# Mutations at the interface of a minibinder with HypA

The binder covered an exposed β-strand near the C-terminus of the hydrogenase maturation factor HypA from Acidobacteriota, together with the face of a neighbouring helix. This surface mixed hydrophobic side chains with glutamates and arginines.

Target sequence: MHELSLAQTLLETVEAEARRRPGAHVVTVGVRVGELSGVDPEALSFSFEALVADTALAPLALAIERCPRRHRCPRCDFTFAATDSDFACPRCGSTPTRCVGGDELELTFLEVEEP

Starting binder sequence (67 residues): RRYSIAILKNLKKDITIYAEEIEVDEDDDYEIIAEGYMVIGDKIYPVRVKIKVEGGRASILDVEIIQ

Modelled complex:
């Protein structure tokens, strides 16, 4: 996943939504980026800022929510944040556990200002 | 005035979910249920969405197709 291409997609989406709302200015675009998405949030922010700087969409901020890798215990149905080295259920010690989240790559909100 | 559009667009797939515009209280955190629609390609489905309002921002937590 290339962060510049993703930033371009975010801008295209913002432009489309702004066209539906004459007179409005989008001030923030929110995204959710999972630990397992393959996307570096800092690189995404940098790419986004560079693309926005010379456009009519400026000023436009990018808000990133970082989502951890999450696993679910099959024994006690507990969902927890896991690391690369520790997938064991913190409640009961079960291994294996199942990965159930962490690959998010989603636009989740726009914040808009109108006169 | 400032407001939030709750949208969920998967950046890897052609699926977007929109909720109706909601007024947000910048001072409180809460969840609400709103009507919306899901767009897959050129098809549109009515949905019910759970929205988290946090810090004056509204984001979609969950989606249920309306029967």
């Amino acid at each position: 996943m290339h962060e510049l291409s993703l930033a371009q997609t975010l801008l295209e989406t913002v432009e489309a939504e702004a066209r539906r709302r004459p007179g409005a200015h989008v001030v923030t675009v929110g995204v959710r980026v999972g630990e397992l998405s393959g996307v570096d949030p800092e690189a995404l922010s940098f790419s986004f800022e560079a693309l926005v700087a010379d456009t009519a969409l400026a000023p436009l901020a990018l808000a990133i929510e970082r989502c951890p890798r999450r696993h679910r215990c099959p024994r006690c149905d507990f969902t927890f944040a896991a690391t690369d080295s520790d997938f064991a259920c913190p409640r009961c010690g079960s291994t294996p556990t199942r990965c159930v989240g962490g690959d998010e790559l989603e636009l989740t909100f726009l914040e808009v200002e109108e006169p | 005035r400032r407001y939030s559009i709750a949208i969920l667009k998967n950046l890897k797939k052609d699926i977007t979910i929109y909720a109706e515009e909601i007024e947000v209280d910048e001072d409180d955190d809460y969840e609400i249920i709103a009507e919306g629609y899901m767009v897959i390609g050129d098809k549109i489905y009515p949905v019910r969405v759970k929205i988290k309002v946090e810090g004056g921002r509204a984001s979609i937590l969950d989606v249920e197709i309306i029967q």

The binder's first strand paired with the target through backbone hydrogen bonds between target L105 and E114, while its fifth strand met target T108, F109 and E111. All structures and changes in binding were computational predictions, not laboratory measurements. Each trial mutated the best design so far, termed the baseline, and was compared with it.

## Trial 1: I7L/K12E

Binder I7, in the first strand, rested against target L107 and F109, and K12, in the following loop, touched target L105. I7L/K12E was predicted to be beneficial and became the baseline. Both positions kept their partners, and L7 also reached target L110. Leucine may have fitted this hydrophobic patch better, although its effect could not be separated from the charge reversal.

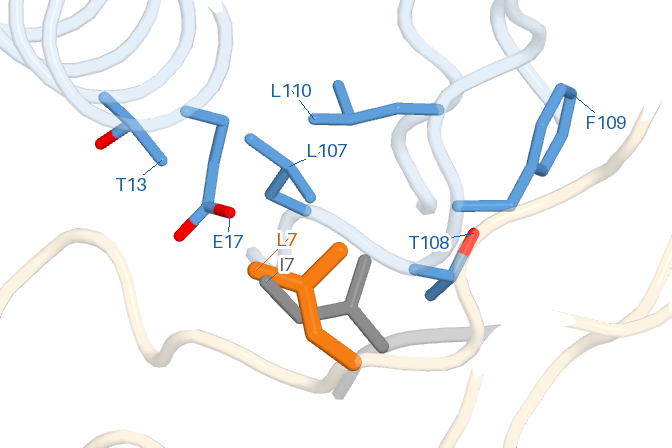
I7L beside target L107, F109 and L110, with the old side chain in gray, the new one in orange and target residues in blue. The close-ups each come from a single predicted structure, whose polar contacts are dashed; only those that persist from model to model count as bonds in the text.

## Trial 2: R1K/S59W/I60Q

Binder R1 formed a backbone hydrogen bond and a salt bridge with target E114. In the fifth strand, S59 touched target T108, and I60 made a backbone hydrogen bond to target R32. Predicted affinity decreased sharply with R1K/S59W/I60Q, and the baseline was retained. K1 lost the salt bridge, W59 spread over target R32, T108 and F109, and Q60 only grazed R32. The lost polar interactions may have outweighed the added packing.

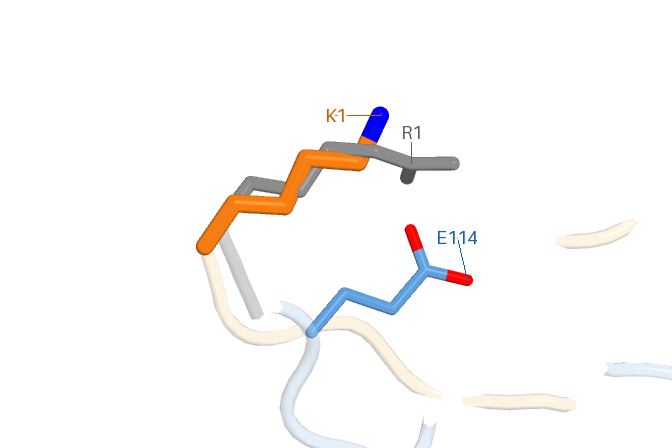
R1K beside target E114.

## Trial 3: I5R

In the first strand, binder I5 lay against target R21, L110 and V112. I5R was expected to reduce affinity greatly and was discarded. Arginine kept the backbone bond to target L110 and formed a salt bridge with target E17, but lost the packing and approached the positively charged target R20. A new ion pair apparently could not replace a hydrophobic side chain between the target's helix and strand.

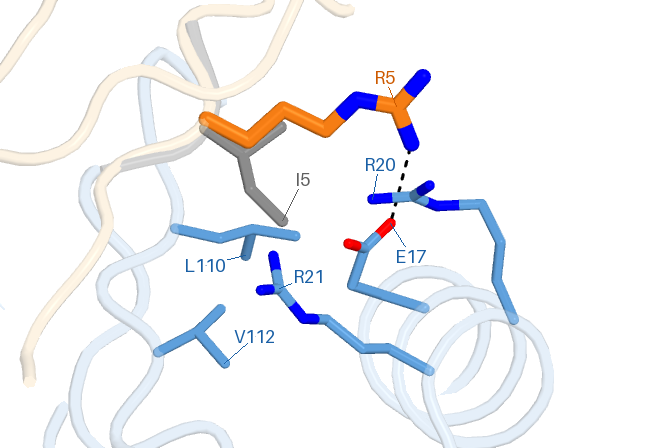
I5R among target E17, R20, R21, L110 and V112.

## Trial 4: R1H/I60T

R1H/I60T altered the binder residues that engaged target E114 and R32, respectively. The pair was predicted to be deleterious and was not kept. H1 preserved its backbone bond but not the salt bridge, and binder R2 lost a salt bridge with target E111. T60 still bonded to target R32 and added a backbone bond with target T108. Weaker charge pairing was a plausible cause, though neither mutation was tested alone.

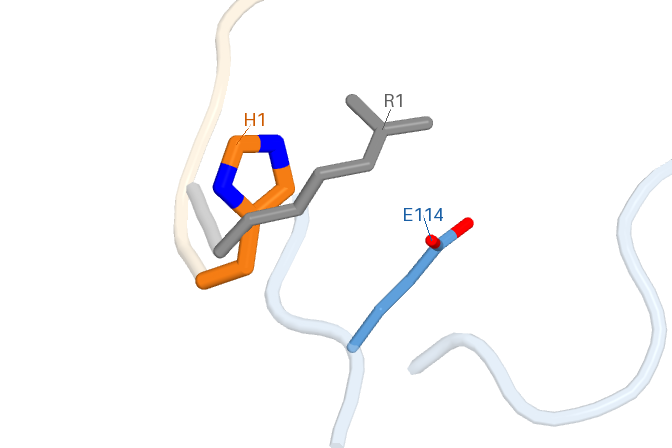
R1H beside target E114.

## Trial 5: S59E

S59E lengthened a small fifth-strand side chain of the binder that touched target T108. Predicted affinity increased, and the variant became the baseline. E59 formed a salt bridge with target R32 and contacted target F109, which binder L7 no longer touched. Attraction to the arginine probably outweighed repulsion from the nearby target E65.

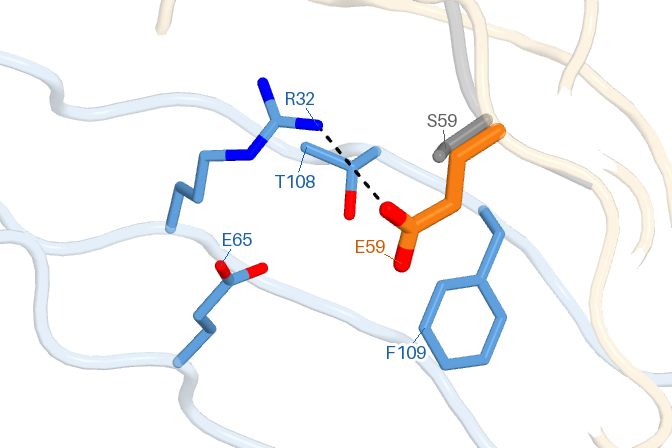
S59E with target R32, E65, T108 and F109.

## Trial 6: Y3W/L7D/E59Q

Binder Y3 lay against target R21, V112 and E114 and hydrogen-bonded to the last two. L7 touched target L107, and E59 paired with target R32. Y3W/L7D/E59Q was predicted to be strongly deleterious, leaving the baseline in place. The variant could not be placed reliably on the target. Putting a carboxylate beside hydrophobic residues and removing the charge at position 59 were both possible causes.

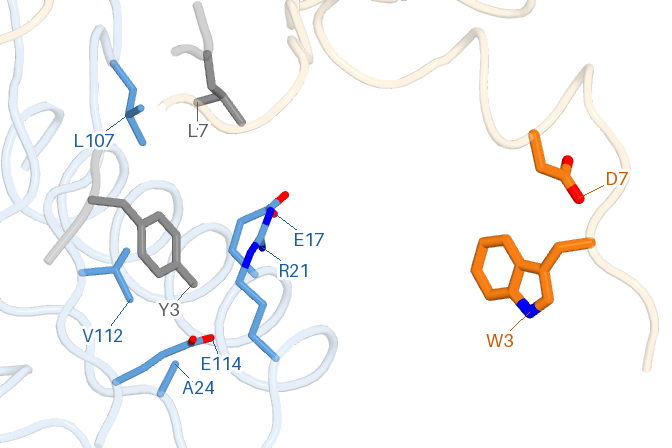
Y3W and L7D overlaid on the baseline pose, with target E17, R21, L107, V112 and E114.

## Trial 7: R2V/E21D

Binder R2 formed a salt bridge with target E111, and E21, in the second strand, formed another with target R21. R2V/E21D caused a large decrease in predicted affinity and was dropped. V2 touched target E113, while D21 had no stable contact, perhaps because aspartate was too short. Loss of both ion pairs likely cost more than was recovered by a hydrogen bond from binder Y18 to target E17.

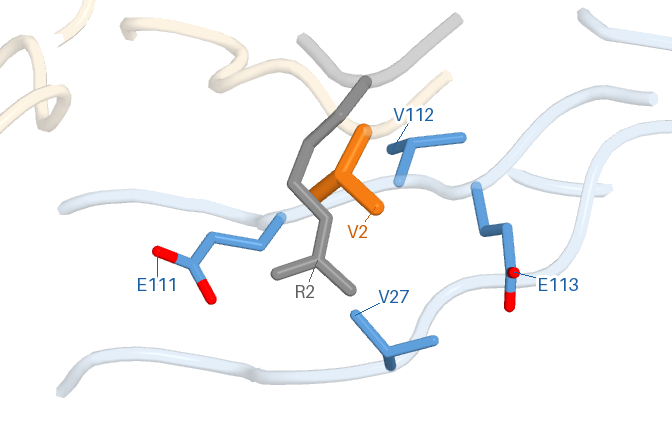
R2V near target V27, E111, V112 and E113.

## Trial 8: I5D/R57F

Binder I5 occupied the site formed by target R21, L110 and V112, and R57, in the fifth strand, leaned on target F109. I5D/R57F was expected to reduce affinity severely and was rejected. No dependable binding arrangement emerged. The result was consistent with position 5 disfavoring charge, as in trial 3, but R57F may also have contributed.

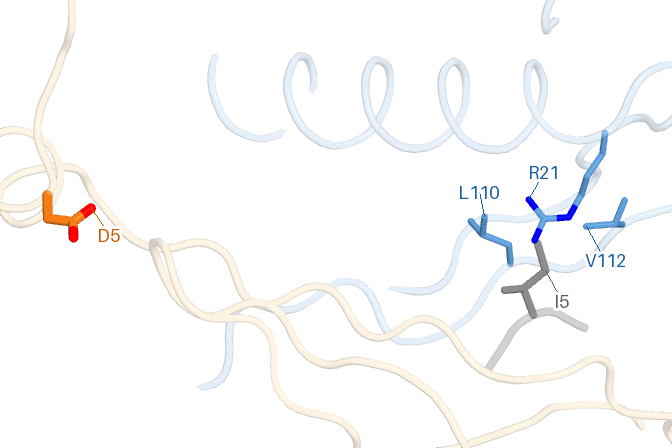
I5D overlaid on the baseline pose, with target R21, L110 and V112.

## Trial 9: R2G/Y3L/N10M

Along the binder's first strand, R2 paired with target E111, Y3 contacted target R21, V112 and E114, and N10 brushed target L105 and E106. With R2G/Y3L/N10M, predicted affinity decreased steeply, so the baseline stood. The binder's placement was too uncertain for contacts to be assigned. Glycine may have loosened the pairing strand as well as removing a salt bridge.

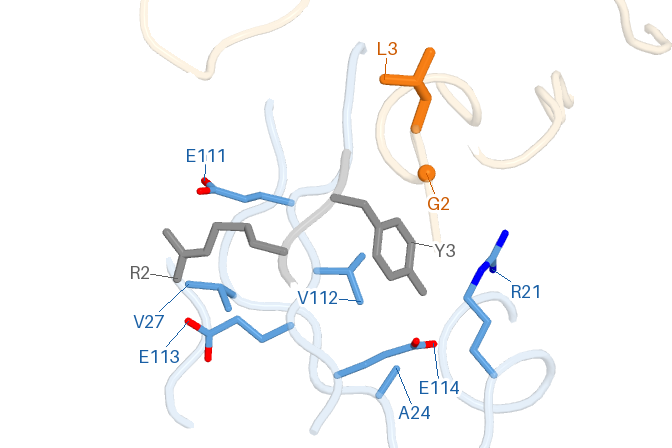
Y3L and R2G overlaid on the baseline pose, with target R21, E111, V112, E113 and E114.

## Trial 10: R57W

R57W placed a bulky aromatic ring where the binder's arginine had met target F109. It was predicted to be highly deleterious and was not carried forward. W57 still touched target F109, but binder E59 no longer did. Binder S4 lost its hydrogen bond to target L110, and I5 lost its packing there. The ring may have disturbed neighbouring interactions, despite new contacts from binder L7 to target F109 and from binder E12 to target H2.

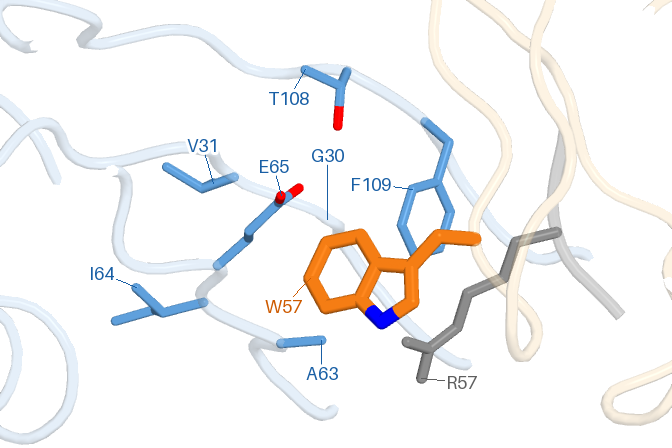
R57W near target A63, E65, T108 and F109.

## Trial 11: A19G/I32L/G56L

Binder A19 and I32, in the second and third strands, had no persistent target contacts, and the loop residue G56 scarcely reached target E111. A19G/I32L/G56L was expected to enhance affinity and was adopted as the baseline. L56 now packed against target E111, presumably along the nonpolar part of its side chain, while G19 and L32 remained without stable contacts. The added packing was the simplest explanation, but effects of the other two mutations on the binder's fold could not be excluded.

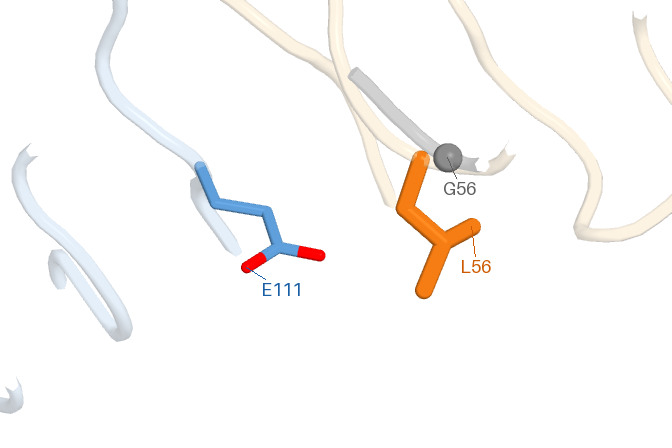
G56L beside target E111.

## Trial 12: R2H/Y3V/K9M

In this baseline, binder R2 formed a salt bridge with target E113, Y3 covered target R21, V112 and E114, and K9 touched target T13 while backbone-bonding to target L107. R2H/Y3V/K9M markedly decreased predicted affinity and was set aside. M9 preserved the lysine's contacts, whereas H2 and V3 made only glancing ones, and the backbone bond to target V112 disappeared. This suggested that the start of the binder strand had come loose.

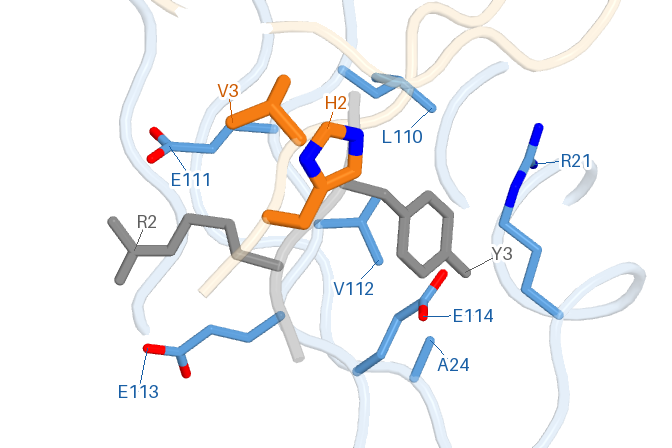
Y3V and R2H with target R21, L110, E111, V112, E113 and E114.

## Trial 13: K9R/A58F

Binder K9 rested on target T13 in the helix, and A58, in the fifth strand, lightly touched target T108 and F109. K9R/A58F was predicted to be strongly deleterious, and the baseline was unchanged. R9 hydrogen-bonded to target T13, and F58 packed against target F109. Although other contacts also appeared, binder Y3, S4 and L8 lost interactions with target R21, L110 and T108, respectively. The added bulk may have shifted the first strand.

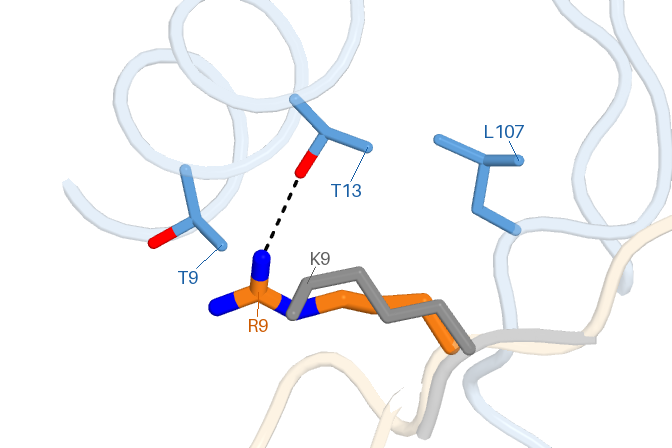
K9R near target T9, T13 and L107.

## Trial 14: R57M

R57M exchanged the binder arginine lying on target F109 for a flexible, uncharged side chain. Predicted affinity decreased, and arginine was retained. M57 maintained that contact, but binder Y3 and L8 lost their packing with target R21 and T108. Since tryptophan had also touched F109, packing alone did not explain the preference for arginine. Its charge may have suited the nearby target E111, its salt-bridge partner in the starting design.

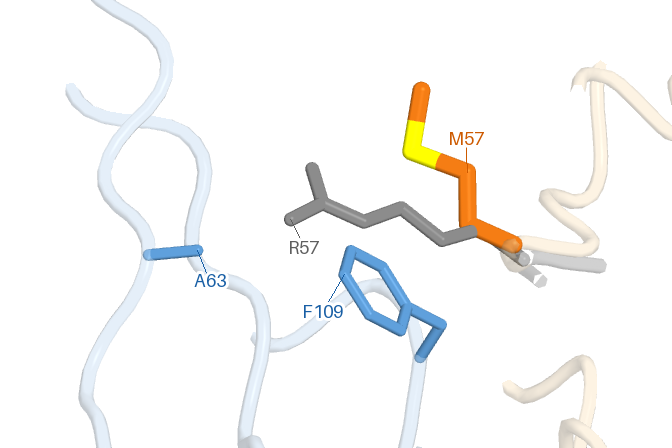
R57M beside target A63 and F109.

## Trial 15: E12Y/E21Y/R57W

Binder E12 touched target L105, E21 paired with target R21, and R57 contacted target F109. E12Y/E21Y/R57W was expected to reduce affinity substantially and was discarded. The modelled complex was too uncertain to interpret. R57W alone had been very unfavorable on an earlier baseline, so little could be inferred about the tyrosines.

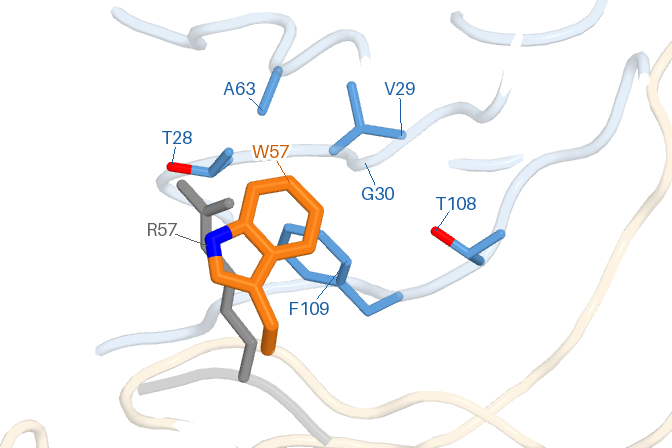
R57W overlaid on the baseline pose, with target A63, T108 and F109.

## Trial 16: Y3K/L7R

Binder Y3 contacted target R21, V112 and E114, and L7 sat against target L107, F109 and L110. Y3K/L7R was predicted to be roughly neutral and did not replace the baseline. K3 kept the backbone bond to target V112 and formed a salt bridge with target E114. R7 still touched target L107 and paired with target E17, although it approached target R20 and R21. New ion pairs may have offset the lost packing and added repulsion.

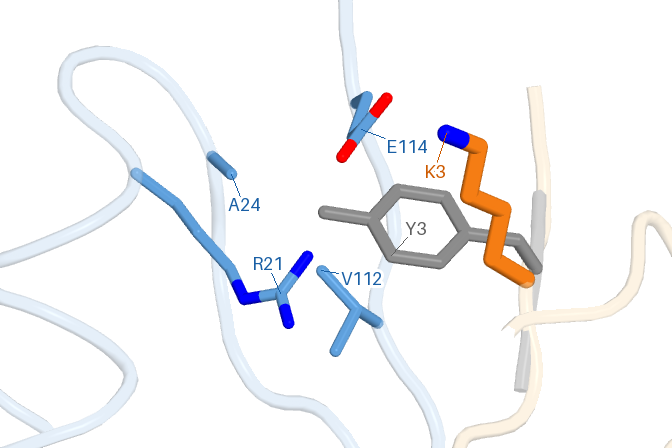
Y3K with target R21, A24, V112 and E114.

## Final design: I7L/K12E/A19G/I32L/G56L/S59E

The best design combined the mutations of trials 1, 5 and 11. Its interface was modelled with confidence, and its predicted affinity was far higher than that of the starting binder.

Final binder sequence: RRYSIALLKNLEKDITIYGEEIEVDEDDDYELIAEGYMVIGDKIYPVRVKIKVEGLRAEILDVEIIQ

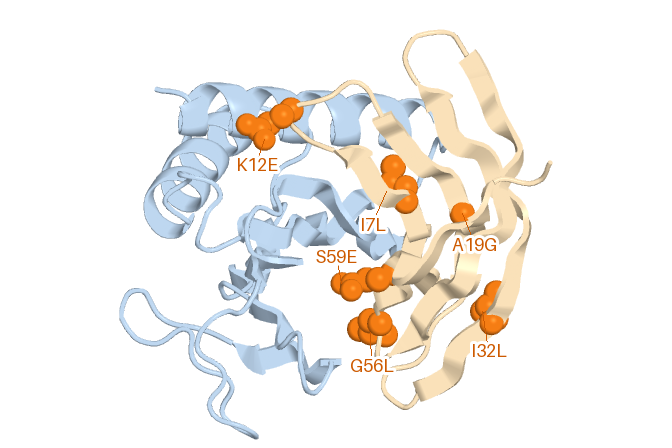
The final complex, with the target in pale blue, the binder in pale orange and side chains that differ from the start as orange spheres.

The predictions favored a binder strand whose backbone at positions 1, 3, 5, 9 and 11 paired with the target's exposed strand. Hydrophobic side chains supported this pairing, most clearly I5 against target L110 and V112, with leucines at 7, 8 and 11 extending the packing. Positions 3 and 7 accepted either tyrosine and leucine or, together, long basic residues that reached target glutamates.

Around this strand, the favored design offered complementary charges: binder R1 and R2 faced the target's acidic C-terminus, while E21 and E59 met target R21 and R32. Single mutations supported glutamate at position 59 and arginine at 57, whereas leucine at 56 was favored only in combination. The predictions argued against charge at position 5 and uncharged replacements at 57, particularly tryptophan. They also disfavored combinations that removed the flanking salt bridges, loosened the start of the first strand or introduced large aromatic residues at 58 or 59.